# Side-chain changes in a minibinder against a DUF4258 protein

The target was a DUF4258 domain-containing protein from an Armatimonadota bacterium.

Target sequence: MTMPLIDHIQALARQGQVEWSSHARQKCYRHNINPDAVINAIASGCELVENYPDDPRGHSCLVLTFEAGVRPLHVVLGVADPSRLVIITVYEPDPHQWIDWRVRRK

Starting binder: NVFEALKPMDDDDVKEFFKALAKAAGLDLDDDEIEDIVKVVKGEKKLTKKVKKNLKKLLKNVSKKTFKKIFVKYIGDRGFDYIYKRLKKLANA

In silico complex, binder last:
Amino acid sequence: MTMPLIDHIQALARQGQVEWSSHARQKCYRHNINPDAVINAIASGCELVENYPDDPRGHSCLVLTFEAGVRPLHVVLGVADPSRLVIITVYEPDPHQWIDWRVRRK
Amino acid sequence: NVFEALKPMDDDDVKEFFKALAKAAGLDLDDDEIEDIVKVVKGEKKLTKKVKKNLKKLLKNVSKKTFKKIFVKYIGDRGFDYIYKRLKKLANA
């Protein structure tokens, strides 16, 4: 049996096996998001919100986690390489676009 | 399909990307027109004649080089050739 995707993501984050895209770092800078806090939050626990196996940049997914346990964050992770996570983008989910941070509004 | 590449991205970034393209193209597109383009390219709404027409205008009036510059600014440095090709395809569907 293969490990569930979310358990694999959490394990890689705990091991520090993470690569940051320049776009994701800029999003952190612009929005006062601490990059180390993002990794710590993923390692502590995250929830799979959407899965993008057909992303032409490679299999990616969207997880929900909480910066410092309180600030909701959406993080898009590249998971095509099983040895590391790629942080593709990070943002705080907008309630006009997301119900309960988890479901896209139509 | 272009929406496989854009669905993972922050809707606000995709919106700002198309707003910047419209400005570079000299098109006076309002927020509703931009939002319709965003919904279509993310696969949330079916392609309409109006969105197809606006995509054609953007592609005609913005060089590939400028298109890429704006894409890198708002979306990132990966996937441009795929997305550009698919936007052209969508505009001519």
């Amino acid at each position: 049996m293969t490990m569930p995707l979310i358990d694999h993501i959490q394990a890689l984050a705990r091991q520090g096996q993470v690569e940051w895209s320049s776009h994701a770092r800029q999003k952190c800078y612009r929005h006062n998001i601490n990059p180390d806090a993002v990794i710590n939050a993923i390692a502590s626990g995250c929830e799979l919100v959407e899965n993008y196996p057909d992303d032409p940049r490679g299999h990616s997914c969207l997880v929900l986690t909480f910066e410092a346990g309180v600030r909701p964050l959406h993080v898009v992770l590249g998971v095509a390489d099983p040895s590391r996570l790629v942080i593709i983008t990070v943002y705080e989910p907008d309630p006009h676009q997301w119900i309960d941070w988890r479901v896209r509004r139509k | 399909n272009v929406f496989e590449a854009l669905k993972p991205m922050d809707d606000d970034d995709v919106k700002e990307f198309f707003k910047a393209l419209a400005k570079a193209a000299g098109l006076d597109l309002d927020d509703d027109e931009i939002e319709d383009i965003v919904k279509v390219v993310k696969g949330e709404k079916k392609l309409t004649k109006k969105v197809k027409k606006n995509l054609k205008k953007l592609l005609k009036n913005v060089s590939k080089k400028t298109f890429k510059k704006i894409f890198v600014k708002y979306i990132g440095d990966r996937g441009f050739d795929y997305i550009y090709k698919r936007l052209k395809k969508l505009a001519n569907a």

All structures and effects described here are model predictions, untested by experiment.

## Lysine 7 to arginine

Binder Lys7 lay against target Tyr52 and Arg104, making a backbone hydrogen bond to the latter. The change was predicted to be neutral. Arginine preserved both the contacts and the positive charge. The starting design remained the reference, the best design so far, which a candidate replaced only by improving on it.

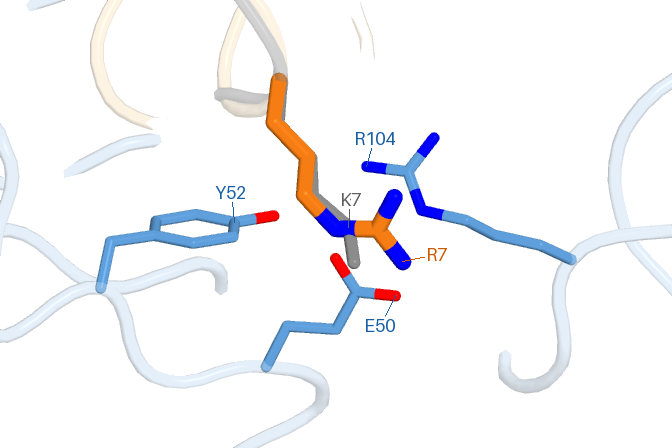
Lysine 7 to arginine (old side chain gray, new orange), with target Glu50, Tyr52 and Arg104 in blue. Dashes in these pictures mark polar contacts in a single prediction; the text follows the consensus of the predictions, so the two can differ.

## Glutamate 44 to alanine

Binder Glu44 formed a salt bridge with target Arg104. Computed binding held steady. Alanine made no lasting contact, so the bridge apparently contributed little.

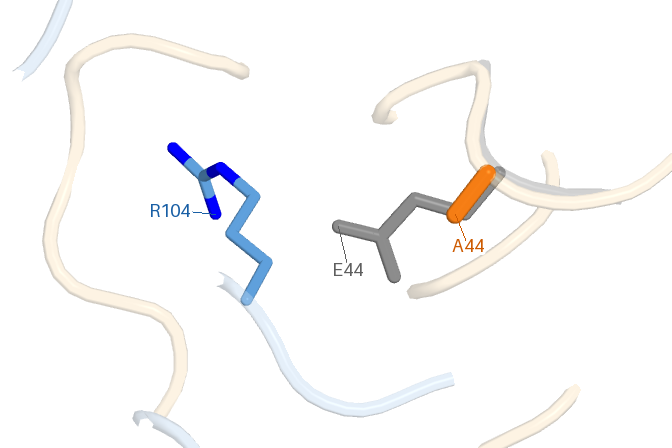
Glutamate 44 to alanine, with target Arg104.

## Tyrosine 74 to histidine, isoleucine 75 to valine, arginine 78 to tyrosine

Binder Tyr74 and Ile75 grazed target His23. Target Arg57 was brushed by Ile75 and hydrogen-bonded through its backbone to binder Arg78. Predicted affinity was essentially unchanged. Tyr78 reached target Ser21 and Val86, and Val75 made a backbone hydrogen bond to His23, but lost polar bonds at binder Asp11 and Asp12 may have offset these gains.

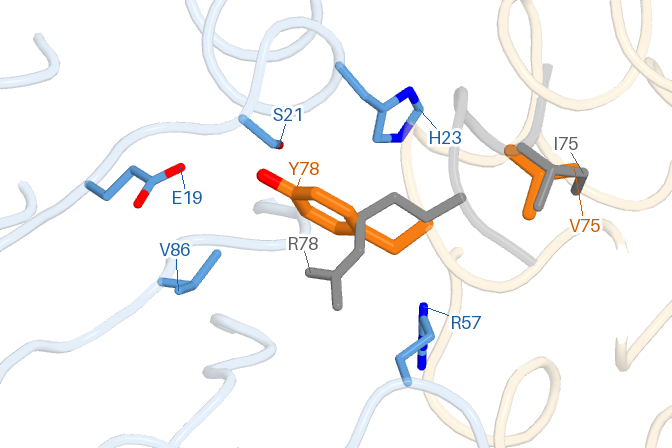
Arginine 78 to tyrosine and isoleucine 75 to valine, with target Ser21, His23, Arg57 and Val86.

## Glutamate 4 to asparagine, alanine 5 to methionine, proline 8 to arginine

Binder Glu4, Ala5 and Pro8 rested on target Asp54, Pro56 and Tyr52, respectively. This candidate was a far poorer predicted binder. It could not be placed reliably on the target, perhaps because long side chains at 5 and 8 crowded a close fit.

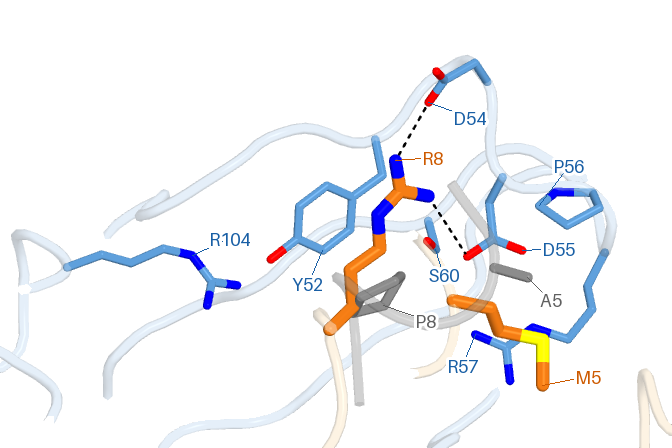
Proline 8 to arginine and alanine 5 to methionine, with target Tyr52, Pro56 and Arg57.

## Glutamate 4 to tyrosine, aspartate 10 to glutamate, tyrosine 74 to phenylalanine, tyrosine 82 to histidine

Binder Glu4, Tyr74 and Tyr82 met target Asp54, His23 and Pro56, respectively, while Asp10 formed a salt bridge with target Lys27. Computed binding went down. These contacts survived and Tyr4 added target Tyr52, but binder Asp11 lost its salt bridge to target Arg104. No single change could be blamed.

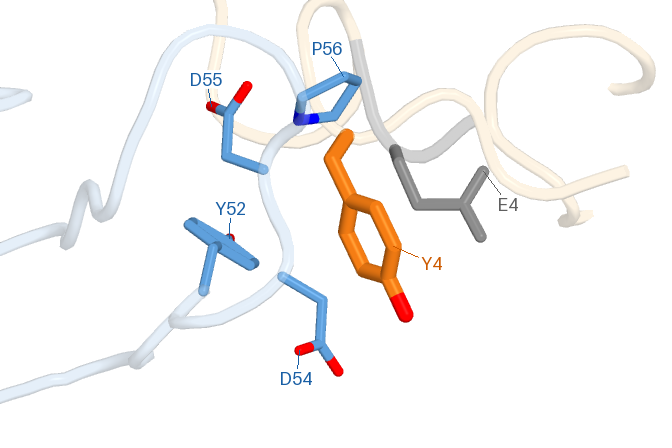
Glutamate 4 to tyrosine, with target Tyr52 and Asp54.

## Isoleucine 75 to tryptophan

Binder Ile75 made only glancing contact with target His23 and Arg57. Predicted affinity was much lower. Tryptophan gained no real packing, and distant contacts weakened: binder Glu4 left target Asp54, and Met9 left target Thr89. The bulky ring probably disturbed how the binder sat.

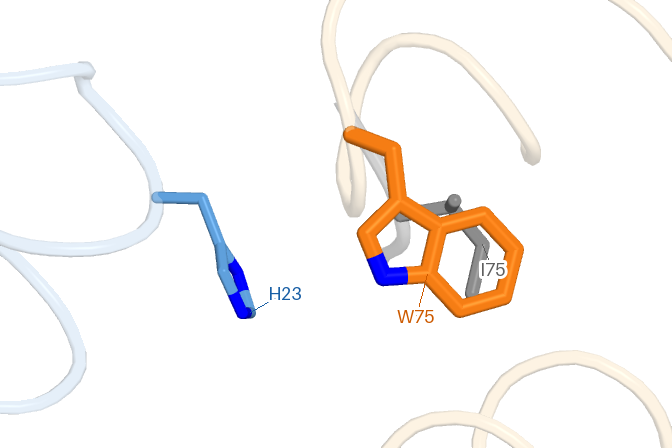
Isoleucine 75 to tryptophan near target His23, with the old binder laid onto the new pose.

## Aspartate 10 to threonine, tyrosine 74 to phenylalanine, tyrosine 82 to phenylalanine

Binder Asp10 paired with target Lys27 and lay against Tyr91; the two binder tyrosines met target His23 and Pro56. The combination was predicted to be strongly deleterious. Thr10 still touched Tyr91 but, being uncharged, could not keep the salt bridge. That loss was a plausible cause, although the missing tyrosine hydroxyls may also have mattered.

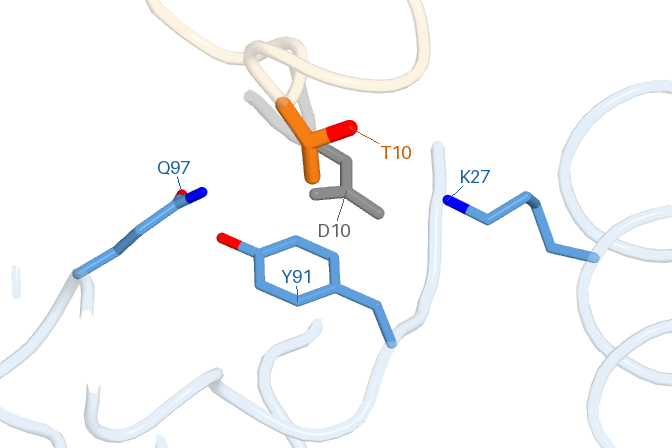
Aspartate 10 to threonine, with target Lys27 and Tyr91.

## Glutamate 44 to tyrosine, arginine 78 to tyrosine, glycine 79 to alanine

Binder Glu44 paired with target Arg104, while Arg78 and, faintly, Gly79 touched target Arg57. The candidate was a comparable predicted binder. Tyr44 hydrogen-bonded to Arg104 and Tyr78 leaned on Arg57, while binder Lys7 lost its packing against Arg104. Position 44 again seemed not to need a charge.

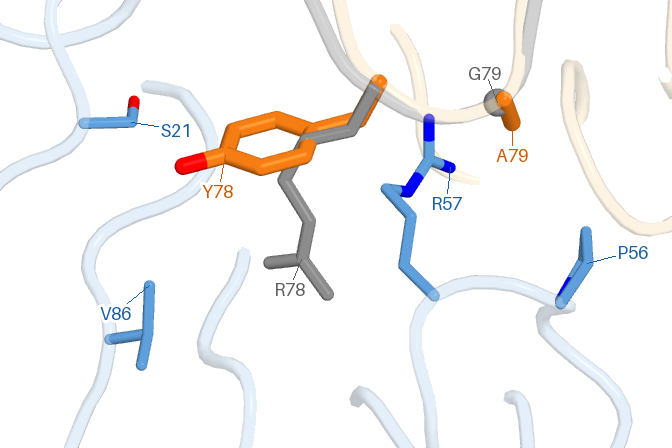
Arginine 78 to tyrosine and glycine 79 to alanine, with target Pro56, Arg57 and Val86.

## Glutamate 4 to aspartate

Binder Glu4 rested against target Asp54. Predicted affinity stayed about level. The shorter acid kept the contact, and its closeness to a like charge carried no evident cost.

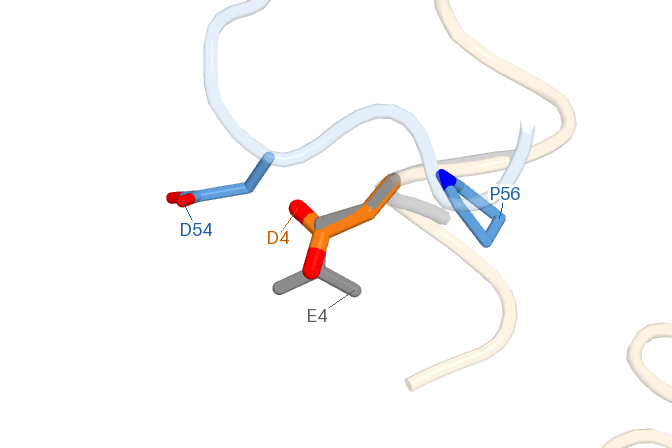
Glutamate 4 to aspartate, with target Asp54 and Pro56.

## Arginine 86 to glutamate

Binder Arg86, in the last helix, had no stable target contact. Computed binding went up, and this candidate became the reference. The contacts did not explain the gain: Glu86 made none, and binder Met9 even lost its packing on target Ile88 and Thr89. A longer-range charge effect was one possibility.

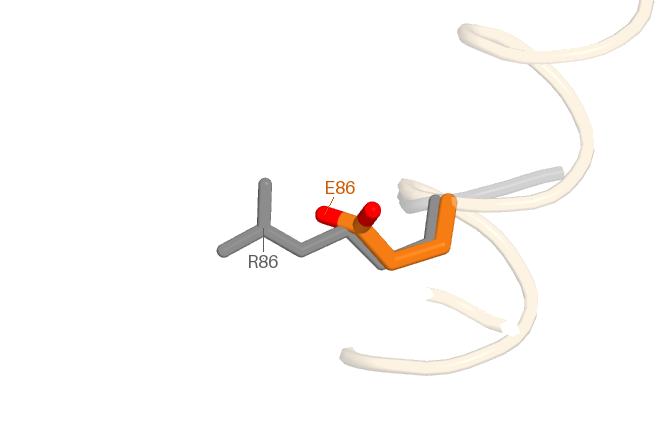
Arginine 86 to glutamate, with no target residue close enough to draw.

## Alanine 5 to glycine, lysine 7 to arginine, aspartate 11 to phenylalanine

Binder Ala5 touched target Pro56, Lys7 touched Tyr52 and Arg104, and Asp11 lay against Gln97 while pairing with Arg104. Together the changes were predicted to be beneficial, and all were carried forward. Gly5 kept a backbone hydrogen bond to target Arg57, Phe11 lay on Gln97 without the salt bridge, and binder Met9 regained target Ile88 and Thr89. Arg7 alone had been neutral, so the gain more likely involved position 5 or 11.

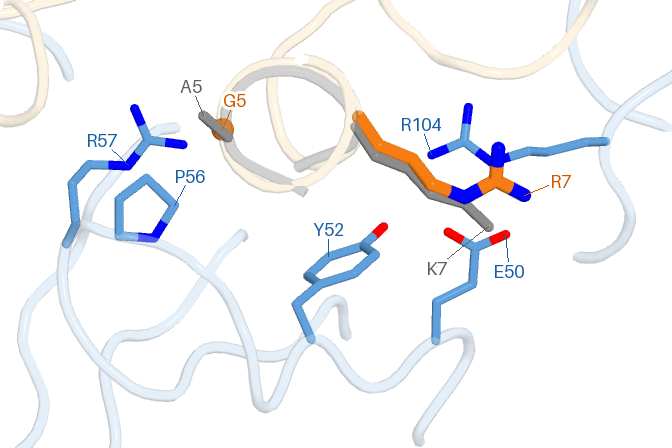
Lysine 7 to arginine and alanine 5 to glycine, with target Tyr52, Pro56, Arg57 and Arg104.

## Isoleucine 75 to phenylalanine

Binder Ile75 still only skimmed target His23 and Arg57. Computed binding went down steeply, and no dependable pose emerged. With valine tolerated and both aromatic replacements disfavored, the position seemed to have little spare room.

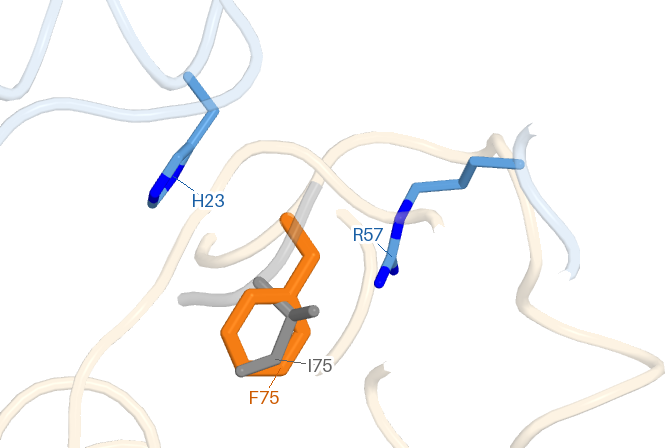
Isoleucine 75 to phenylalanine near target His23 and Arg57, with the variant laid onto the earlier pose.

## Phenylalanine 11 to glutamine

Binder Phe11 lay against target Gln97. Predicted affinity was lower, even though glutamine kept the contact and added a hydrogen bond. A broad packing surface was probably worth more here than a polar bond that water could equally supply.

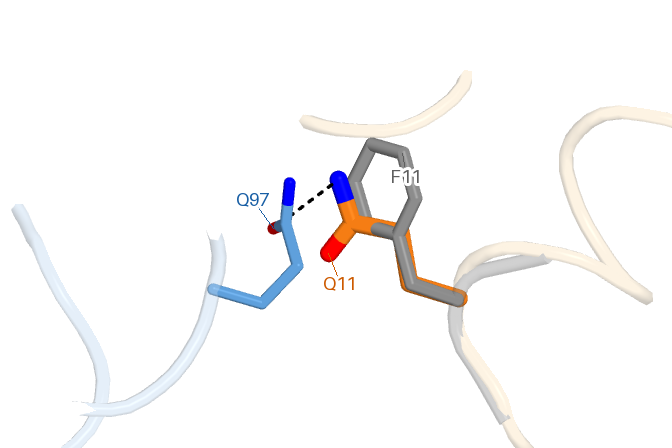
Phenylalanine 11 to glutamine, with target Gln97.

## Proline 8 to alanine, valine 62 to leucine, arginine 78 to tyrosine

Binder Pro8 sat on target Tyr52 and Arg78 on target Arg57; Val62 had no regular partner. The result was a much poorer predicted binder. Yet Ala8 and Tyr78 each reached more of the target, though binder Asp13 lost its hydrogen bond to target His23. Losing proline's rigidity may have loosened the loop, or Leu62 may have strained the binder's fold.

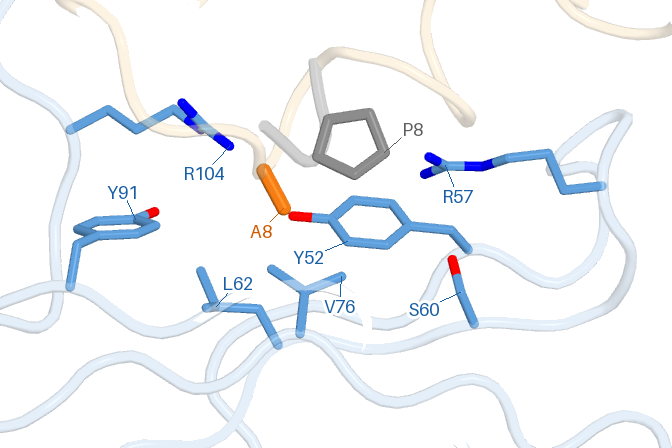
Proline 8 to alanine, with target Tyr52, Leu62, Val76 and Tyr91.

## Arginine 7 to glycine, phenylalanine 11 to serine, tyrosine 74 to tryptophan

Binder Arg7, Phe11 and Tyr74 met target Arg104, Gln97 and, lightly, His23. Predicted affinity was far lower, and the binder's placement became uncertain. Stripping large side chains from 7 and 11 probably removed useful packing, though Trp74 could have contributed.

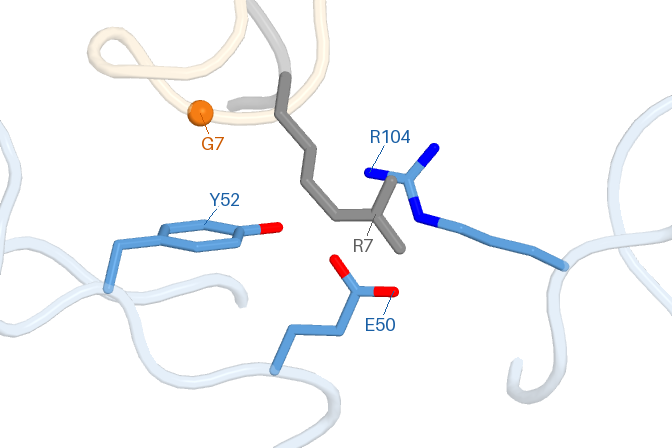
Arginine 7 to glycine, with target Glu50, Tyr52 and Arg104.

## Tyrosine 74 to phenylalanine, arginine 78 to tyrosine, isoleucine 83 to glutamine

Binder Tyr74 grazed target His23, while Arg78 and, marginally, Ile83 contacted target Arg57. These changes were predicted to be severely deleterious. The binder shifted, leaving Tyr78 on Arg57 alone and Gln83 without a steady partner. Every candidate with Phe74 had fared worse, hinting that a polar group mattered there.

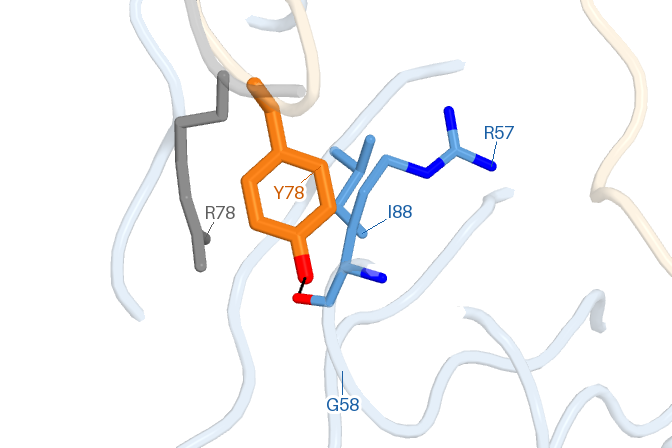
Arginine 78 to tyrosine, with target Arg57, Gly58 and Ile88.

## Leucine 6 to glutamine, proline 8 to valine, methionine 9 to leucine

Binder Leu6 brushed target Arg57, Pro8 sat on Tyr52, and Met9 covered Ile88 and Thr89. Computed binding went down sharply, with no credible pose. Proline was again missing, but a polar residue at 6 or a branched one at 9 could also have spoiled the fit.

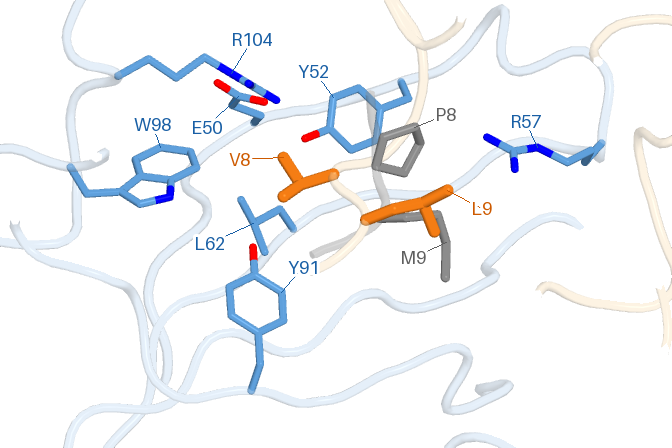
Proline 8 to valine and methionine 9 to leucine, with target Tyr52, Arg57, Leu62 and Tyr91.

## Phenylalanine 11 to arginine, arginine 78 to tyrosine, tyrosine 82 to alanine, isoleucine 83 to glutamine

Binder Phe11 touched target Gln97, Tyr82 touched Pro56, and Arg78 and, faintly, Ile83 met Arg57. This candidate was a better predicted binder and became the reference. Arg11's long side chain kept the packing on Gln97. Tyr78 spread over target Arg57, Val86 and Ile88, Ala82 stayed on Pro56, and Gln83 met Pro56 and Arg57. Binder Glu4 also gained hydrogen bonds to the backbone of target Asp54 and Asp55.

Tyr78 and Gln83 had fared badly alongside Phe74, so context mattered. The small Ala82 may have let the helix settle closer, but no change was isolated.

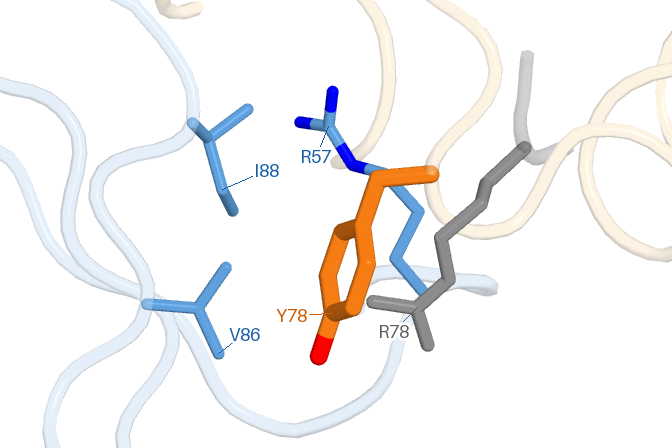
Arginine 78 to tyrosine, with target Arg57, Val86 and Ile88.

## Asparagine 1 to glutamine, glutamate 4 to proline, arginine 11 to aspartate

Binder Asn1 and Glu4 hydrogen-bonded to the target backbone around Asp54, and Arg11 lay on target Gln97. Predicted affinity was much lower, and no reliable complex formed in the model. Proline could not make glutamate's side-chain bonds and may have distorted the first helix, while Asp11 offered less packing surface.

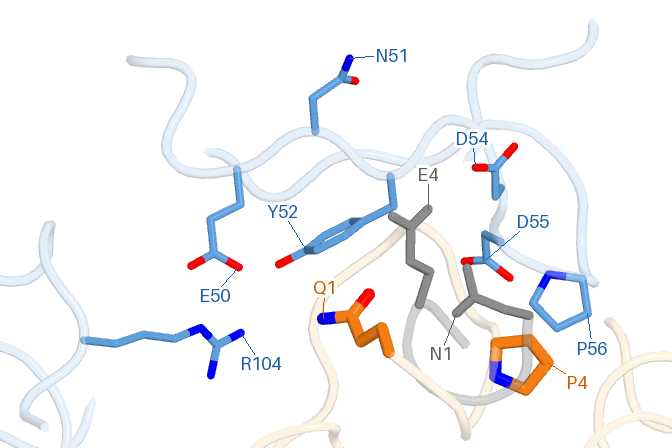
Glutamate 4 to proline and asparagine 1 to glutamine near target Asp54 and Asp55, with the variant laid onto the earlier pose.

## What the predictions favor

The best design carried Gly5, Arg7, Arg11, Tyr78, Ala82, Gln83 and Glu86. It was a far better predicted binder than the start, with a confidently modelled interface.

Final binder: NVFEGLRPMDRDDVKEFFKALAKAAGLDLDDDEIEDIVKVVKGEKKLTKKVKKNLKKLLKNVSKKTFKKIFVKYIGDYGFDAQYKELKKLANA

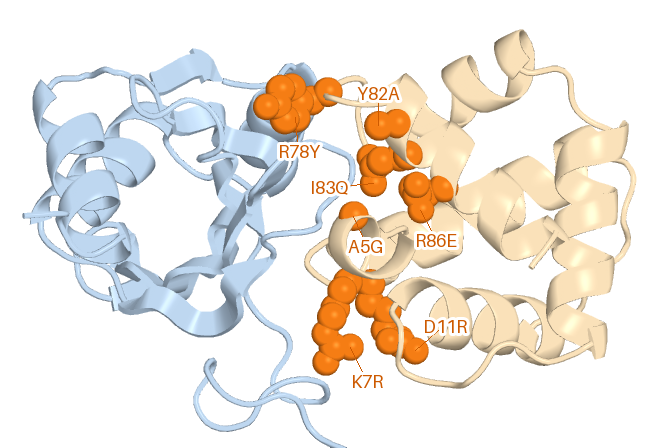
The final complex, with the target pale blue, the binder pale orange and the changed side chains as orange spheres.

The predictions favored a binder anchored by its first helix and the following loop. That meant Glu4 bonding to the target backbone at Asp54 and Asp55, a small residue at 5, and a long basic one at 7 between target Glu50, Tyr52 and Arg104. Pro8 fitted against target Tyr52 and Val76, and Met9 against Ile88 and Thr89. Acids at 10 and 13 paired with target Lys27, and target Gln97 suited phenylalanine or arginine at 11.

A second patch placed Tyr78, Ala82 and Gln83 against target Pro56, Arg57, Val86 and Ile88, favored only in combination. Glutamate was preferred to arginine at 86, and the salt bridge from 44 was dispensable.

The clearest things to avoid were an aromatic ring at 75 and glutamine in place of Phe11. Replacing Pro8, removing the charge at 10 and putting phenylalanine at 74 also accompanied lower predicted affinity, although always alongside other changes.